# A helical minibinder on the strands of a spore coat protein U domain

A phenylalanine stands out among the serines and alanines on a β-strand surface of the target, a spore coat protein U domain-containing protein. A 74-residue minibinder was modelled against this surface and altered one residue at a time. All structures and outcomes were computed, so each shift in binding is a prediction rather than a measurement.

Target sequence: MKKIIIVTLLYANSALVNAGQCYLNAISEPVMHLADYYHSFAATSFRVFCDQSYAIKFSSQNLRSSDGSSYVSNGAYRLKTRMSISGPVRNQWNVPLSQSKNSKDSKYVIAVRLEEQPSIRTPVGIYSDVIYVNLSF

Starting binder: SSEDEILDEMVDDMEEQMENMSPNDLEALIEYLEQQIKAIEDDDDDDDDEEAKKRIKRMKKVAKKLEKKLKEKQ

In the starting model, binder helix 1 lay against that phenylalanine, Phe41, and the target's His39 and Arg113. Helix 2 crossed target Ala43, Ser86 and Val109. Each variant was compared with the current lead, initially this starting design.

## 1. p.Asn20Leu

With p.Asn20Leu, predicted affinity fell sharply. Binder Asn20, in helix 1, had only grazed target Tyr37, and the leucine variant could not be placed reliably on the target. So faint a contact does not explain the loss, and the change was dropped.

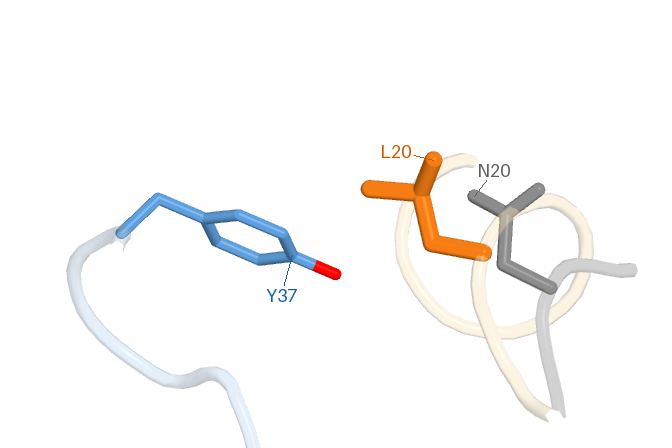
The p.Asn20Leu change beside target Tyr37, with the old side chain gray, the new one orange and the target residue blue. Each close-up shows one of several predicted models, with close polar atoms joined by dashes; the text follows the consensus of the predictions, so the two can differ.

## 2. p.Gln17Lys

The p.Gln17Lys variant was predicted to bind far worse and was set aside. Gln17 of binder helix 1 had hydrogen-bonded to the backbone of target His39, whereas lysine yielded no dependable model of the complex. A longer, charged side chain was probably a poor substitute for the neutral amide.

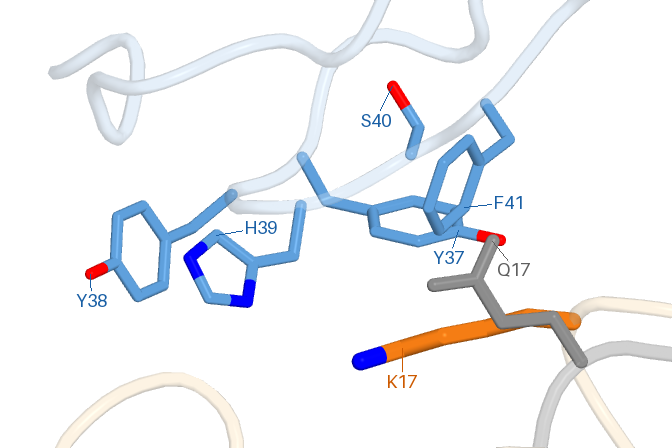
The p.Gln17Lys variant laid onto the earlier design's pose, near target Tyr37, His39 and Phe41.

## 3. p.Tyr32Phe

Predicted affinity rose greatly with p.Tyr32Phe, which became the current lead. In helix 2, binder Phe32 kept the tyrosine's packing against target Ser84, Ser86 and Val109 and its backbone hydrogen bond to Ser86, and also reached target Ala111. Removing the hydroxyl plausibly let the ring settle against nonpolar side chains without burying a polar group.

Elsewhere, binder Gln17 gained packing and a hydrogen bond with target Tyr37, and binder Asp25 met target Ala42. Binder Gln35 lost its hydrogen bonds to target Ser86 and Gly87.

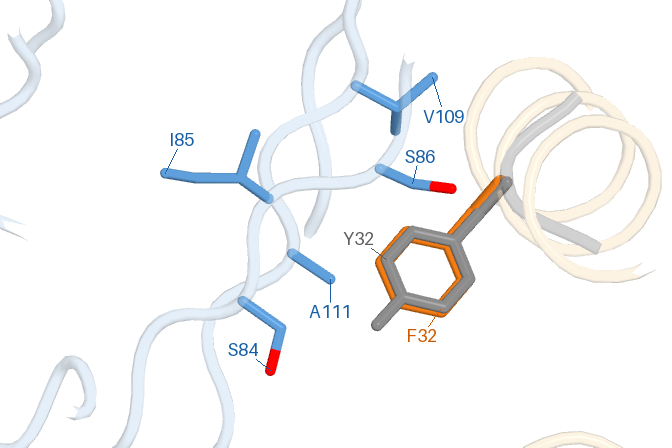
The p.Tyr32Phe change among target Ser84, Ser86, Val109 and Ala111.

## 4. p.Met10Leu

The change p.Met10Leu caused a large fall in predicted affinity and was not kept. From helix 1, binder Met10 had spanned target Phe41, Ser84 and Arg113, while leucine reached only Phe41. Other binder residues gained contact with that ring, but apparently could not replace the reach of a flexible, unbranched methionine.

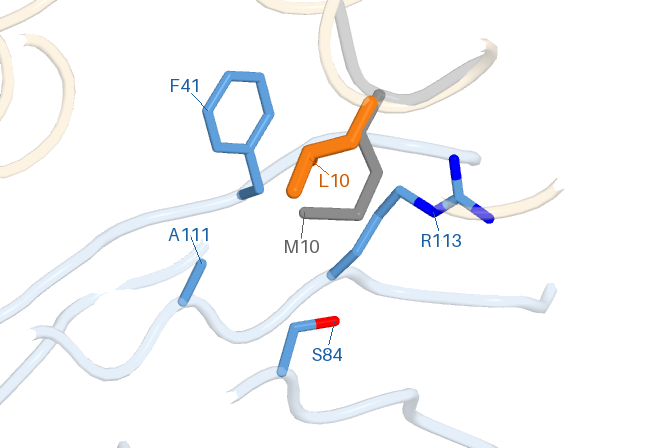
The p.Met10Leu change with target Phe41, Ser84, Ala111 and Arg113.

## 5. p.Ala28Asp

Carrying p.Ala28Asp, the design was predicted to bind much worse, so alanine stayed. The aspartate in helix 2 still rested against target Ala43 and Thr44 and added hydrogen bonds to target Ser28 and Ser45. However, binder Asn24 lost its hydrogen bond to target Glu29, and binder Asp25 its packing against target Ala42. These disturbances, with the cost of stripping water from a carboxylate, may have outweighed the new bonds.

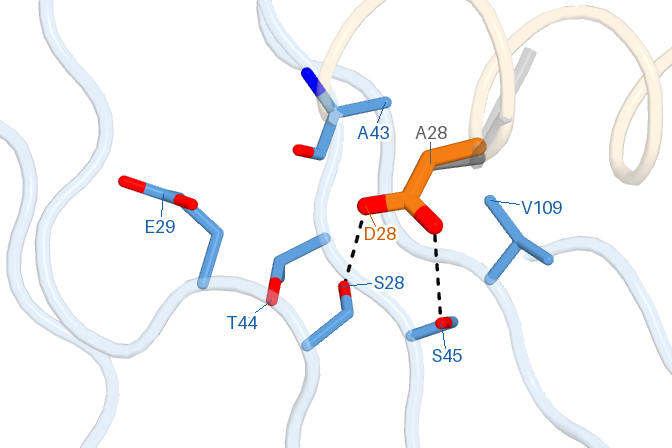
The p.Ala28Asp change near target Ser28, Glu29, Ala43, Thr44 and Ser45.

## 6. p.Met14Leu

Predicted affinity fell with p.Met14Leu, and the current lead stood. Binder Met14, in helix 1, had only brushed target Phe41. Leucine sat against the ring, but binder Met10 lost contact with target Ser84, suggesting that closer packing here came at a neighbour's expense.

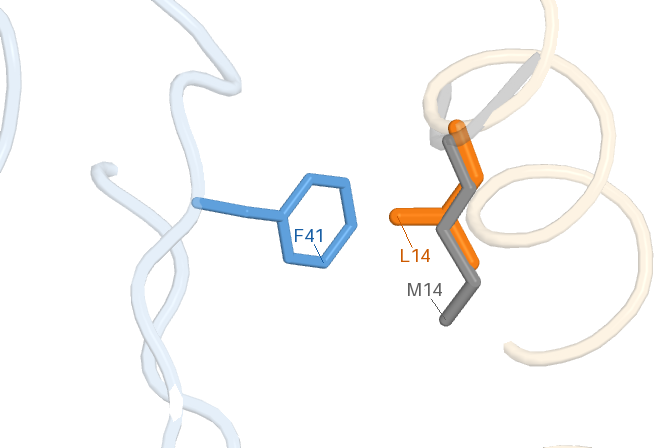
The p.Met14Leu change beside target Phe41.

## 7. p.Ala28Leu

The p.Ala28Leu change left predicted binding about the same and was not adopted. Like alanine, leucine lay against target Ala43 and Thr44. The binder gained packing on target Phe41 and Tyr37, while its Gln17 and Phe32 lost hydrogen bonds to target His39 and Ser86, respectively. The extra bulk seemed to be accommodated through offsetting adjustments.

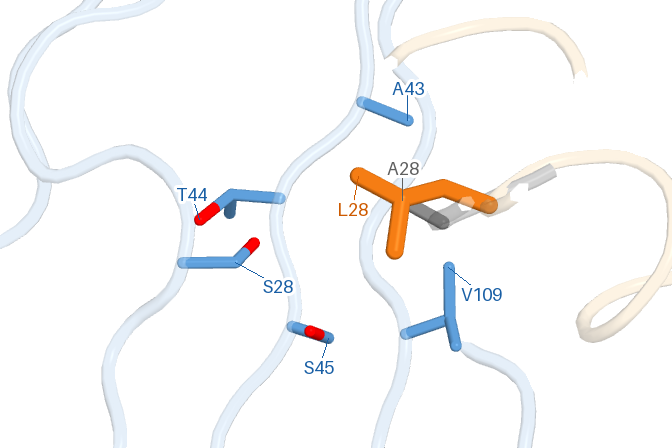
The p.Ala28Leu change with target Ala43, Thr44 and Ser45.

## 8. p.Glu9Gln

A steep drop in predicted affinity followed p.Glu9Gln, which was discarded. Binder Glu9, in helix 1, had formed a salt bridge with target Arg113, a residue that glutamine scarcely reached. Binder Gln17 also lost its hydrogen bond to target Tyr37. Because glutamine has nearly the shape of glutamate, the missing charge was the likely cause.

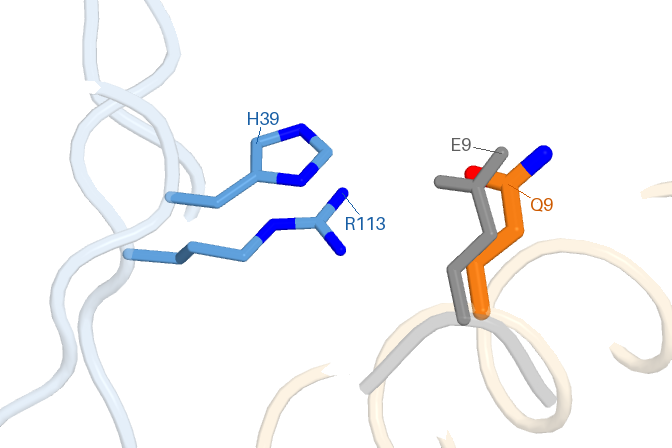
The p.Glu9Gln change near target His39 and Arg113.

## 9. p.Ile6Leu

The p.Ile6Leu variant was predicted to bind better and became the current lead, retaining Phe32. Binder Ile6, in helix 1, had made only glancing contact with target Arg82 and Arg113, whereas leucine packed against Arg82. Leucine branches farther from the backbone, which may have suited both the helix and the arginine's hydrocarbon stem.

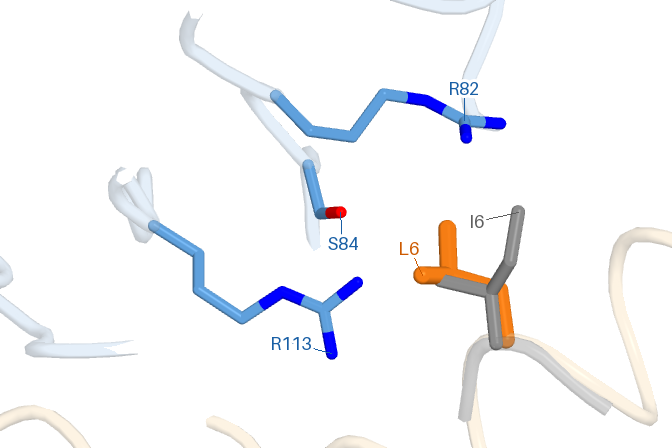
The p.Ile6Leu change with target Arg82, Ser84 and Arg113.

## 10. p.Asp13Phe

With p.Asp13Phe, the design was predicted to bind far worse, and aspartate was retained. Binder Asp13, in helix 1, had nestled against target His39 and Phe41, hydrogen-bonding to the histidine and forming a salt bridge with target Arg113. The variant had no convincing placement, probably because a bulky nonpolar ring could supply neither polar interaction.

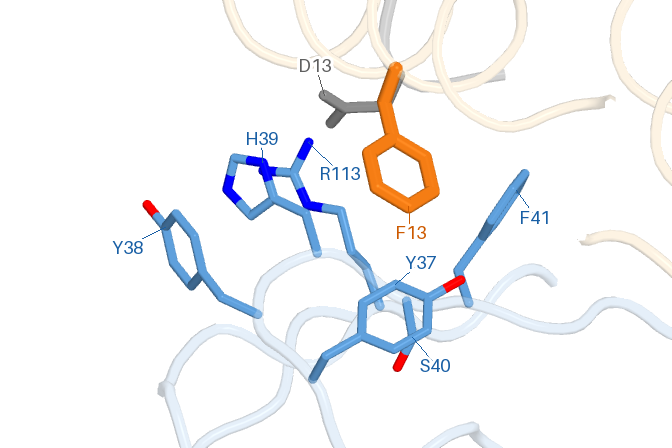
The p.Asp13Phe change among target His39, Phe41 and Arg113.

## 11. p.Glu9Trp

Predicted affinity fell heavily with p.Glu9Trp, leaving the current lead in place. Binder Glu9 had lain against target His39 while pairing with target Arg113. With tryptophan, the arrangement of the complex became uncertain, suggesting that aromatic surface could not stand in for charge.

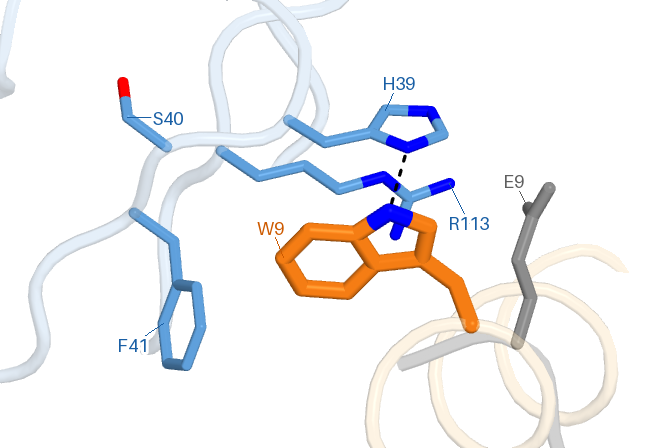
The p.Glu9Trp change near target His39, Phe41 and Arg113.

## 12. p.Glu9Leu

The p.Glu9Leu variant was predicted to bind much worse and was rejected. Leucine favors helices but cannot reproduce the salt bridge to target Arg113, and no reliable binding geometry emerged. Together with glutamine and tryptophan, it pointed to a need for negative charge at binder position 9.

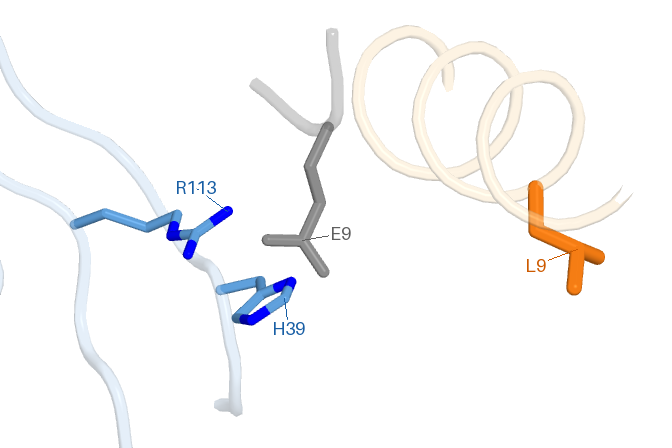
The p.Glu9Leu variant superimposed on the earlier design's pose, with target His39 and Arg113.

## 13. p.Gln17Ser

After p.Gln17Ser, predicted affinity fell a long way, so glutamine remained. Binder Gln17 had rested on target Tyr37 and hydrogen-bonded to the target backbone at His39. Serine kept only a marginal contact with Tyr37. Given the lysine result, this position appeared to need both glutamine's length and its amide.

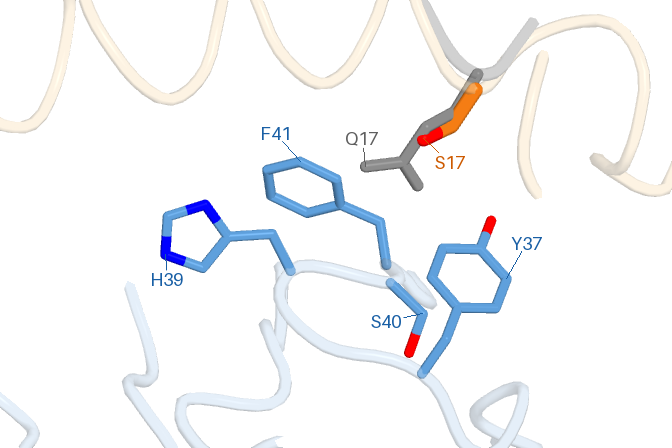
The p.Gln17Ser change beside target Tyr37, His39, Ser40 and Phe41.

## 14. p.Gln35Leu

With p.Gln35Leu, predicted affinity rose, and the change joined Leu6 and Phe32 in the current lead. Binder Gln35, in helix 2, had contacted target Ser86 and Gly87 and hydrogen-bonded to the backbone of target Lys107. Leucine gave up that bond but extended the packing to target Lys107 and Tyr108.

Binder Glu3 also gained a salt bridge to target Arg82, binder Met14 met target Phe41, and binder Glu31 hydrogen-bonded to target Ser45. The benefit may therefore have reflected both local packing and adjustments across the interface.

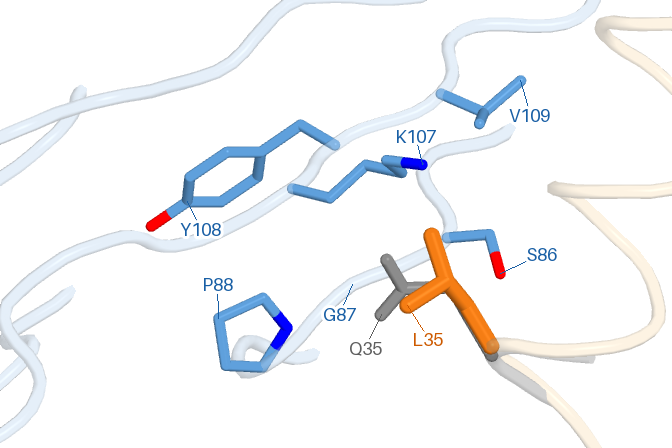
The p.Gln35Leu change among target Ser86, Gly87, Lys107 and Tyr108.

## 15. p.Glu31Ala

Predicted binding was essentially unchanged by p.Glu31Ala, which was not carried forward. Binder Glu31, in helix 2, had made a hydrogen bond to target Ser45 and a salt bridge to target Lys107, while alanine only skimmed target Lys107 and Val109. Those polar contacts may have done little more than repay the cost of displacing water.

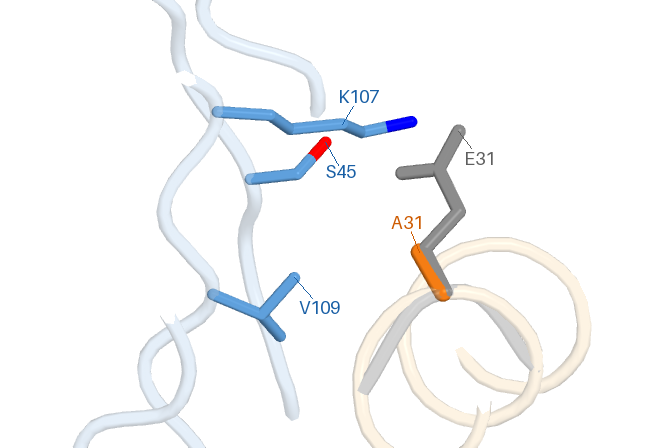
The p.Glu31Ala change with target Ser45, Lys107 and Val109.

## 16. p.Ala28Asp

On a binder now carrying Leu6 and Leu35, p.Ala28Asp left predicted affinity about level, and the current lead was kept. Aspartate again preserved alanine's packing and bonded to target Ser28 and Ser45, while binder Glu31 lost its polar links to target Ser45 and Lys107. This time binder Asn24 held its hydrogen bond to target Glu29, which may help explain why the same change cost so much less than in variant 5.

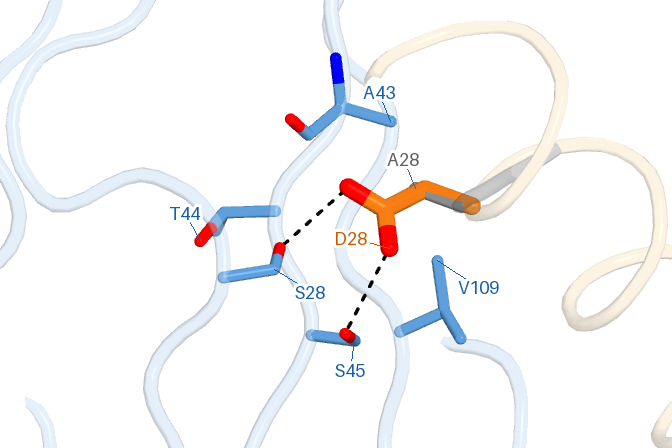
The p.Ala28Asp change beside target Ser28, Ala43, Thr44 and Ser45.

## The resulting design and the site's preferences

The best design overall was variant 14, p.Ile6Leu + p.Tyr32Phe + p.Gln35Leu, which was predicted to bind far better than the starting binder.

Final binder: SSEDELLDEMVDDMEEQMENMSPNDLEALIEFLELQIKAIEDDDDDDDDEEAKKRIKRMKKVAKKLEKKLKEKQ

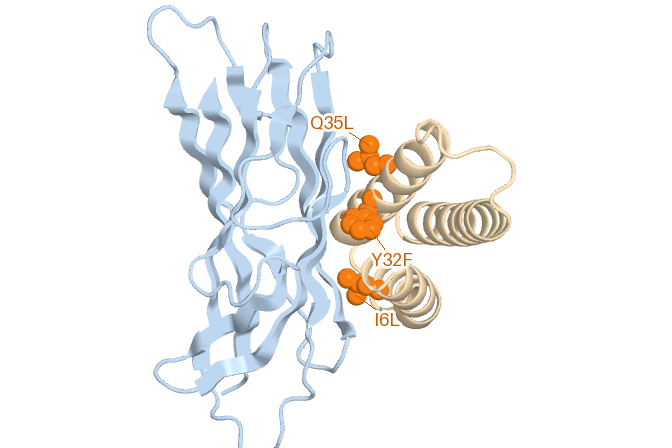
The whole final complex, with the target pale blue, the binder pale orange and the side chains that differ from the start as orange spheres.

On binder helix 1, the predictions favored acidic residues at positions 9 and 13, facing target Arg113 and His39. They also favored methionine at 10 to span target Phe41 and Ser84, glutamine at 17 to reach the target backbone, and leucine at 6 against target Arg82. On helix 2 they favored nonpolar packing, with phenylalanine at 32 over target Val109 and Ala111, and leucine at 35 beside target Lys107 and Tyr108.

Binder position 31 tolerated alanine and position 28 tolerated leucine, whereas aspartate at 28 was neutral or very costly depending on the surrounding sequence. The predictions argued against removing the acids at 9 and 13, substituting lysine or serine at 17, or placing leucine at 10, 14 or 20.